Q: A tryptophan sits one residue from the end of the target, the ubiquitin-like protein ATG12 of rice. How does the starting antibody Fv meet it?

The target sequence: MAAVAAEQKKVVVHFRSTGNAPQLKQSKFKIGGNEKFLKIIDFLRRQIHQDTVFLYVNSAFSPNPDELIIDLYNNFGIDGQLVVNYASSMAWG

The starting Fv: VH: QVQLVQSGAEVKKPGASVKVSCKASGYIFNLAILHWVRQAPGQGLEWMGRIEHQDGLTKYAPRLQDRVTMTRDTSTSTVYMELSSLRSEDTAVYYCARHQVLINRVYWGQGTTVTVSS VL: DVVMTQSPLSLPVTLGQPASISCKSSQSLLDSNGNTLLHWFQQRPGQSPRRLIYKVSNRASGVPDRFSGSGSGTDFTLKISRVEAEDVGVYYCMQSLQSPDTFGQGTRLEIK

A: Every structure and binding effect here is predicted by computation, not measured. That tryptophan, W92, lies between the heavy and light domains, while heavy-chain loops cover F54 and Y56 on a target strand and reach R45 on a helix. Antibody residues carry H: or L: for their chain, target residues have no prefix, and numbering is sequential along each chain.

Q: The first candidate combines H:E52->I and H:H99->I. The glutamate forms a salt bridge with R45, and the histidine lies against W92. What happens?

A: Predicted affinity rises, and this becomes the baseline. H:I52 rests on T52 and F54, H:I99 stays against W92, and H:K59 gains a salt bridge to D51. Better nonpolar coverage may outweigh the lost charge pair, though neither mutation can be credited alone.

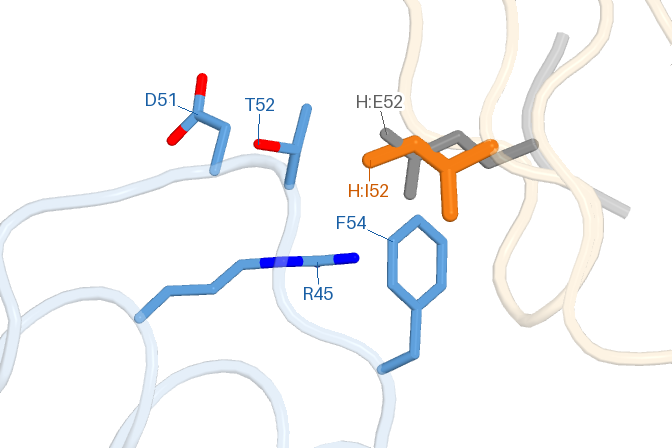
H:E52->I near R45, D51, T52 and F54, with the old side chain gray, the new one orange and target residues blue. In every panel, a dashed line is a polar contact in that particular model; a bond that most other predictions lack is treated as absent in the text.

Q: What about H:L31->Q with H:I99->Y, where the leucine touches Y56 and S62 and the isoleucine touches W92?

A: The pair scores about level with the baseline, which stays. H:Q31 hydrogen-bonds to S62 and the A60 backbone, and H:Y99 to S89. Losing the H:Q54 bond to S62 and the H:K59 salt bridge may cancel those gains.

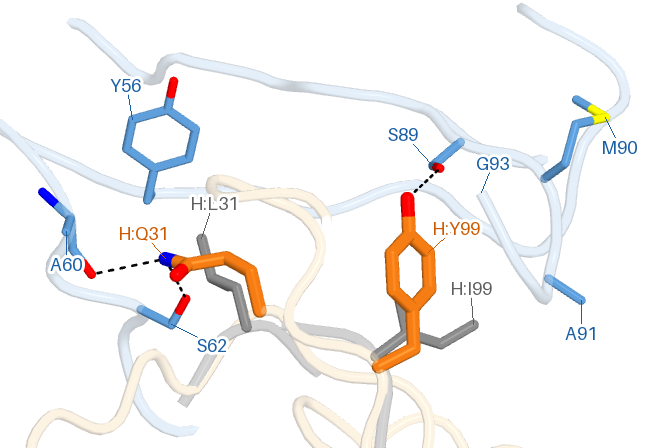
H:L31->Q and H:I99->Y, with Y56, A60, S62 and S89.

Q: H:R50 only grazes D51 and T52, while H:V101 rests on F54. How do H:R50->H and H:V101->K fare together?

A: They score below the baseline and are dropped. No reliable pose emerges, so contacts cannot explain why.

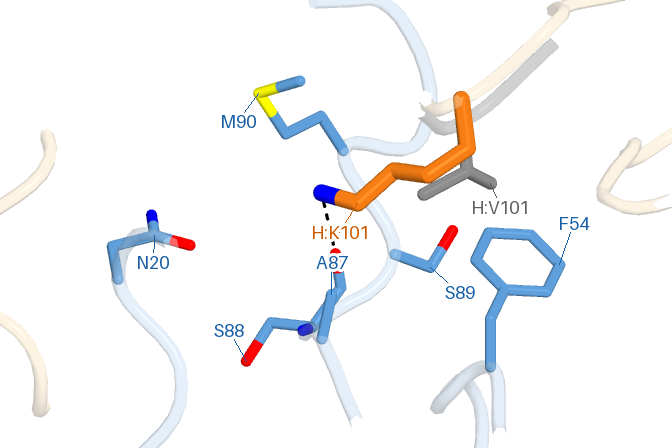
H:V101->K, with F54, A87 and S89.

Q: H:Q54 touches I41 and hydrogen-bonds to S62 and the L55 backbone. What does H:Q54->Y do?

A: It is predicted to impair binding. The tyrosine keeps both bonds and also reaches F37 and P65, but H:K59 loses D51 and H:L102 loses A60. Fitting the ring may shift the other contacts.

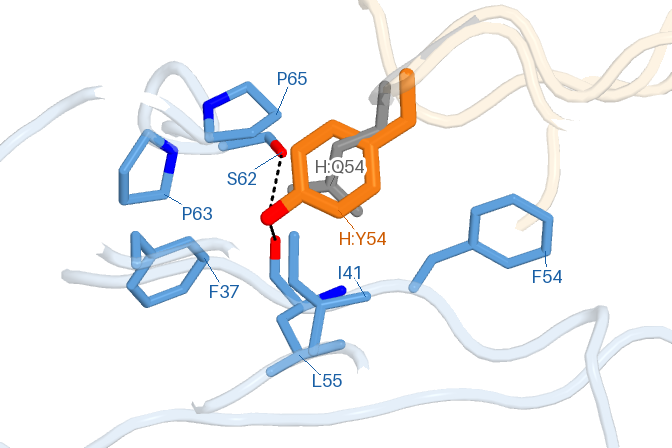
H:Q54->Y among F37, I41, L55, S62 and P65.

Q: And H:I33->E, at a residue lying against F54?

A: Predicted affinity is essentially unchanged, so the isoleucine stays. The glutamate touches T52 and F54 and hydrogen-bonds to S89, perhaps just repaying the cost of partly burying a charge.

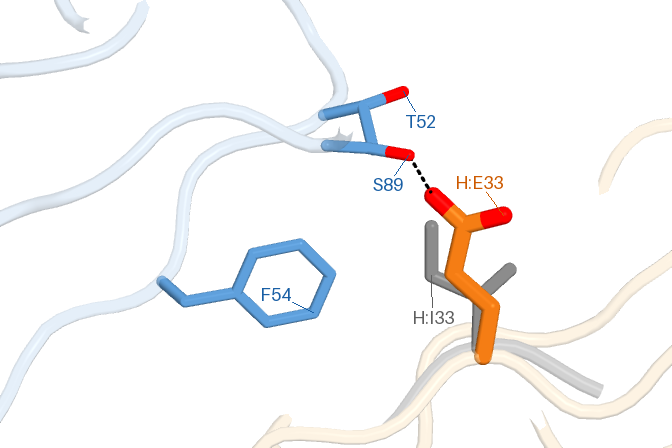
H:I33->E beside T52, F54 and S89.

Q: H:V101->Y enlarges another residue touching F54. How does it compare?

A: It is inferior by the score. The ring contacts F54, Y56 and A87 and hydrogen-bonds to Y56, yet H:I52 loses F54, H:L102 loses Y56 and H:A97 loses W92. Its bulk seems to displace existing packing.

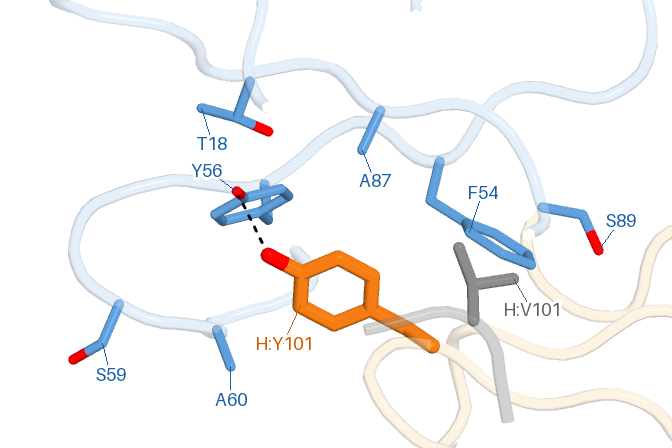
H:V101->Y, with F54, Y56 and A87.

Q: What of H:L31->F, replacing the leucine on Y56 and S62?

A: It scores much like the baseline and is not kept. Phenylalanine adds F54, while H:L102 leaves Y56 and A60, which suggests an even trade.

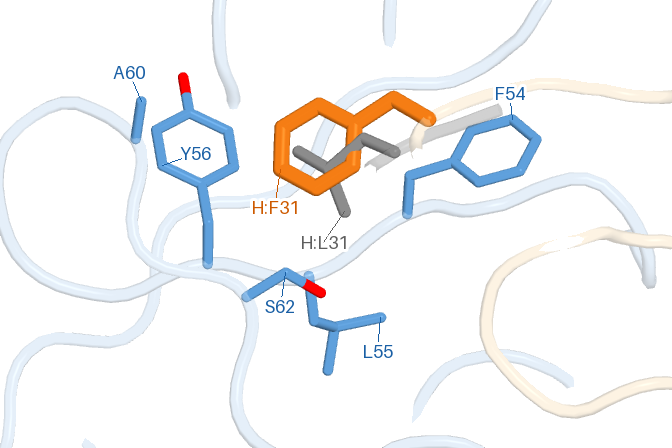
H:L31->F near F54, Y56 and S62.

Q: H:I52 covers T52 and F54. What follows from H:I52->D?

A: Predicted affinity falls sharply. There is no dependable pose to inspect, but a short, charged side chain is probably a poor cover for F54, since it must shed water to sit there.

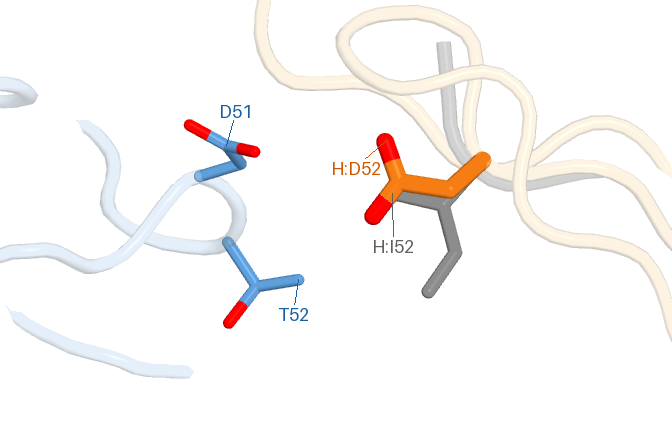
H:I52->D near D51 and T52, with the old binder laid onto the new pose.

Q: The next candidate has H:K59->Y and H:L102->I. The lysine pairs with D51, and the leucine touches Y56 and A60. What is the result?

A: It scores below the baseline, with no trustworthy pose. Either the missing charge or the altered branching could be responsible.

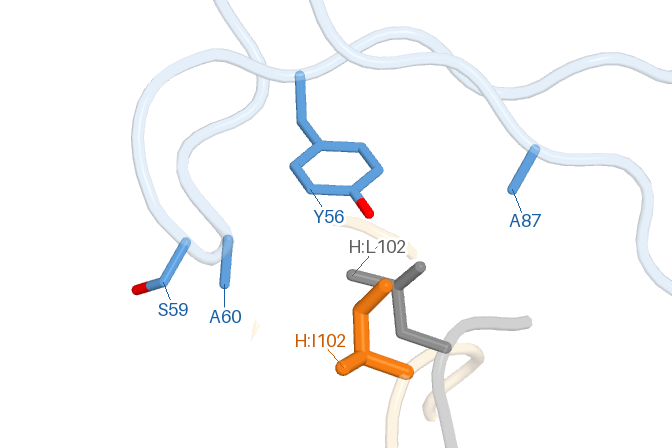
H:L102->I, with Y56, S59, A60 and A87.

Q: H:D55 touches L38 and P65 and forms a salt bridge with R45, close to the like charge of D42. How does H:D55->Q fare?

A: Predicted affinity falls. Glutamine hydrogen-bonds to R45 and the V53 backbone, but neighboring H:Q54 loses I41 and L55. The salt bridge and local fit apparently matter more than relief from repulsion.

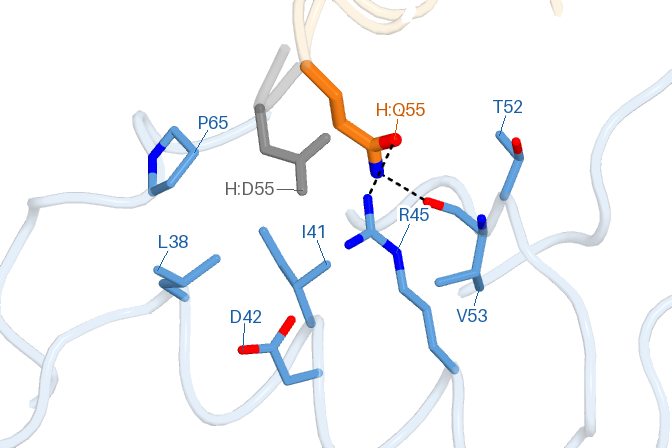
H:D55->Q among L38, D42, R45, V53 and P65.

Q: On the light chain, L:H39 lies against A91 and W92. What does L:H39->L do?

A: It is predicted to improve binding greatly and joins the baseline. Leucine touches W92, while H:I33 and H:H35 gain contact with A91, the latter bonding to its backbone. A nonpolar wall probably suits the indole ring better and may help the target's tail settle between the domains.

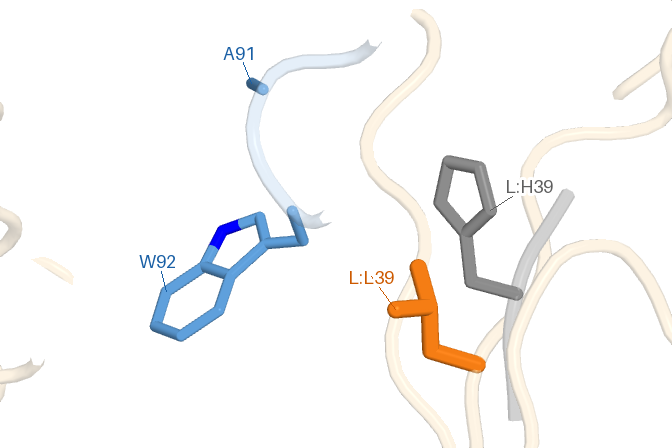
L:H39->L beside A91 and W92.

Q: And H:Q100->E, at a position with no consistent target contact?

A: That candidate is superior by the score and becomes the baseline. The glutamate makes no steady contact either, so the interface does not explain the gain.

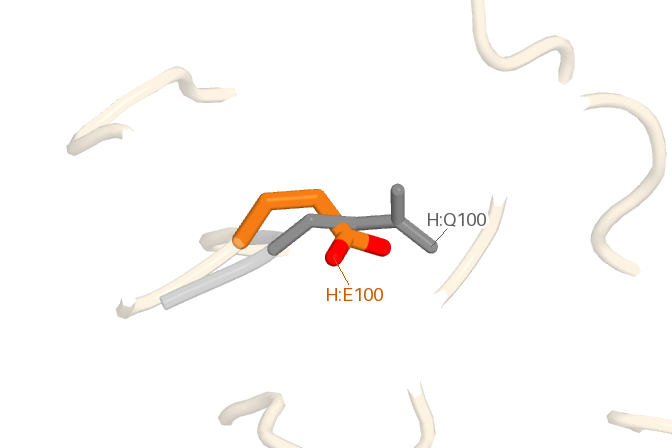
H:Q100->E, with no target residue close enough to draw.

Q: H:L34 also lacks a steady target contact. What about H:L34->N?

A: It scores below the baseline. Asparagine stays off the target, but H:L31 loses F54, and H:I33 and H:H35 lose packing and a backbone bond, respectively, at A91. The leucine may support this loop from within the antibody.

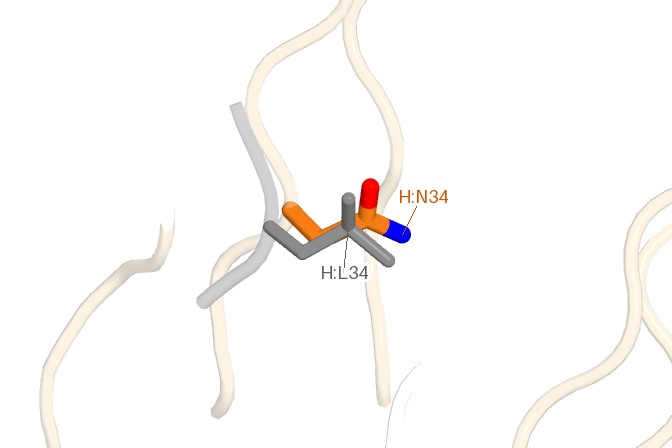
H:L34->N, with no target residue in drawing range.

Q: H:H35 touches A91 and W92, hydrogen-bonding to the former's backbone and to the latter. How does H:H35->Y compare?

A: It is predicted to impair binding. Tyrosine still touches both, but exchanges those bonds for one to the W92 backbone. The smaller histidine likely fits the tail's geometry better.

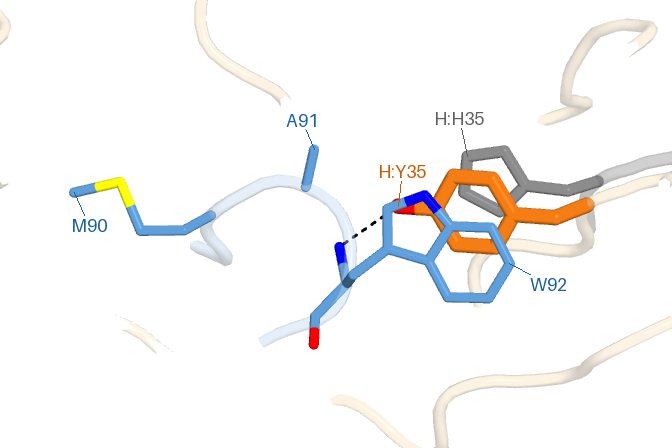
H:H35->Y, with M90, A91 and W92.

Q: What happens when H:I28->T accompanies H:L34->N? Neither original residue holds a steady target contact.

A: Predicted affinity falls. Neither replacement engages the target, and the same F54 and A91 contacts disappear as with H:L34->N alone. That fits a supporting role for the leucine but leaves the threonine's effect unresolved.

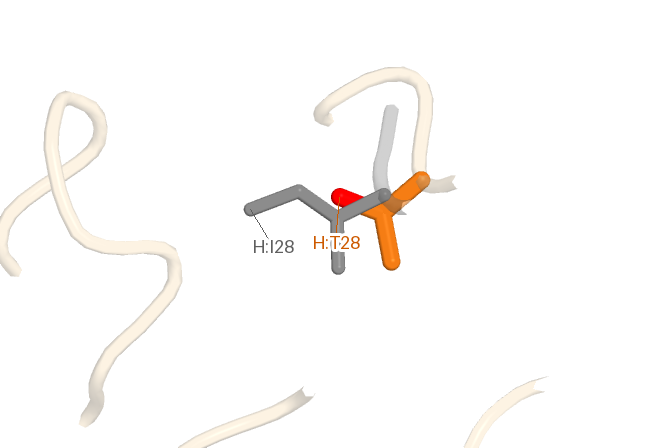
H:I28->T, with no target residue near enough to show.

Q: H:L57 leans on R45 and D51. What does H:L57->N bring?

A: The candidate is inferior by the score. Asparagine hardly reaches either residue, and a salt bridge from H:R50 to D51 disappears. Even charged residues have carbon stretches to pack against, which leucine probably covers better.

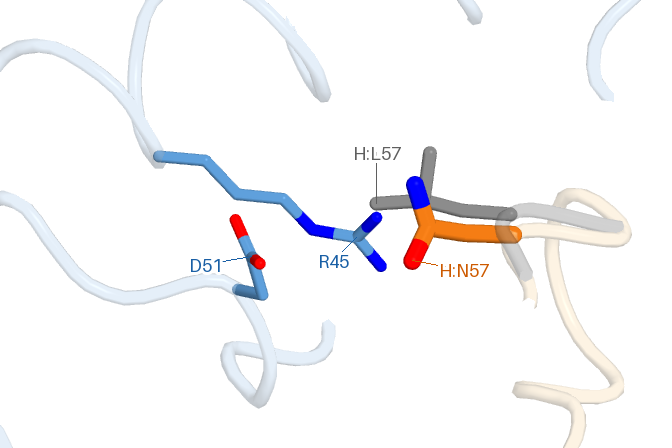
H:L57->N beside R45 and D51.

Q: And H:N104->K, where the asparagine touches the terminal G93?

A: It scores below the baseline. Lysine merely brushes N20 and G93, and H:H35 loses its bond to A91. The longer, charged side chain may disturb how the tail sits.

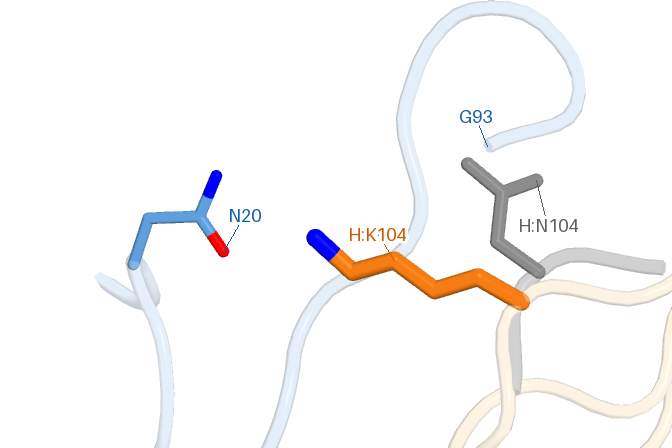
H:N104->K, with N20 and G93.

Q: H:A32 makes only glancing contact with F54. How does H:A32->V fare?

A: Predicted affinity falls. Valine gains no firmer contact, and H:F29 loses A60, so the added bulk may nudge the loop.

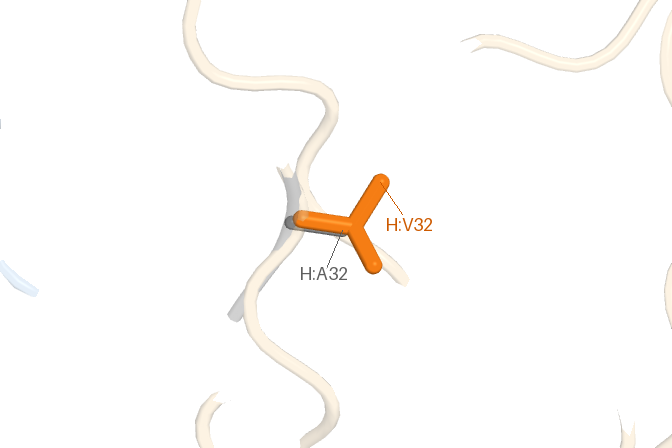
H:A32->V, with no target residue close enough to appear.

Q: In this baseline, H:K59 has no steady target partner. What does H:K59->N do?

A: It is predicted to impair binding. Asparagine has no partner either, so direct contacts give no explanation. Lysine pairs with D51 in some other candidates, hinting at a looser attraction that is now lost.

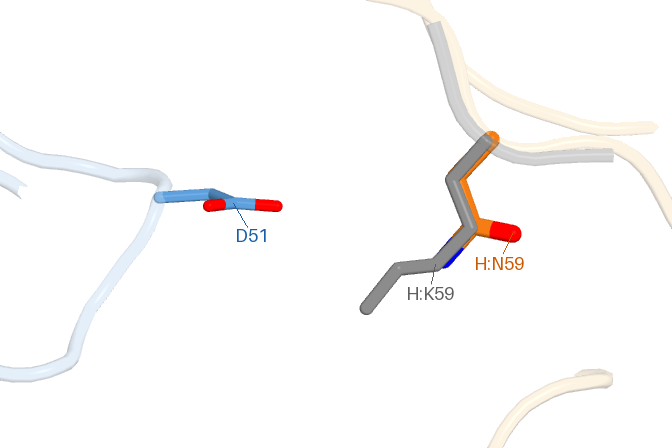
H:K59->N, with D51.

Q: Which design is best overall?

A: The one carrying H:E52->I, H:H99->I, L:H39->L and H:Q100->E. It scores far above the start, and its interface is predicted with confidence.

Its sequence: VH: QVQLVQSGAEVKKPGASVKVSCKASGYIFNLAILHWVRQAPGQGLEWMGRIIHQDGLTKYAPRLQDRVTMTRDTSTSTVYMELSSLRSEDTAVYYCARIEVLINRVYWGQGTTVTVSS VL: DVVMTQSPLSLPVTLGQPASISCKSSQSLLDSNGNTLLLWFQQRPGQSPRRLIYKVSNRASGVPDRFSGSGSGTDFTLKISRVEAEDVGVYYCMQSLQSPDTFGQGTRLEIK

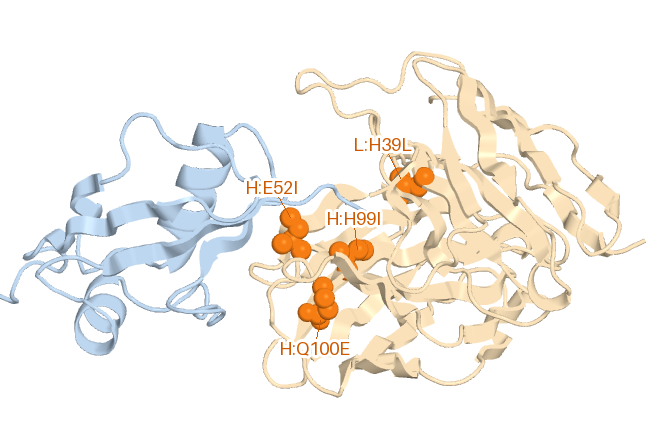
The whole final complex, with the target pale blue, the binder pale orange and side chains that differ from the start as orange spheres.

Q: So what does this target want from a binder?

A: The predictions favor a largely nonpolar pocket for W92, lined by L:L39, L:F41, L:M94, H:I99 and H:W108, with hydrogen bonds from H:H35 and L:D101. Leucine at L:39 gives the clearest predicted gain. Over F54 and Y56, they favor moderately sized aliphatic side chains such as H:I52, H:V101 and H:L102, while H:31 and H:33 tolerate some variety. Toward the helix, they favor H:Q54 for hydrogen bonds to L55 and S62, acidic H:D55 for R45, and H:L57 for packing. Without steady contact, H:L34, H:K59 and H:E100 are still preferred to the alternatives tried.

They disfavor aspartate at H:52 most strongly, along with asparagine at H:34 or H:57 and added bulk at H:32 or H:104. Tyrosine at H:35, H:54 or H:101 also scores below the baseline, even where it adds contacts, so a new contact has to be weighed against those it displaces.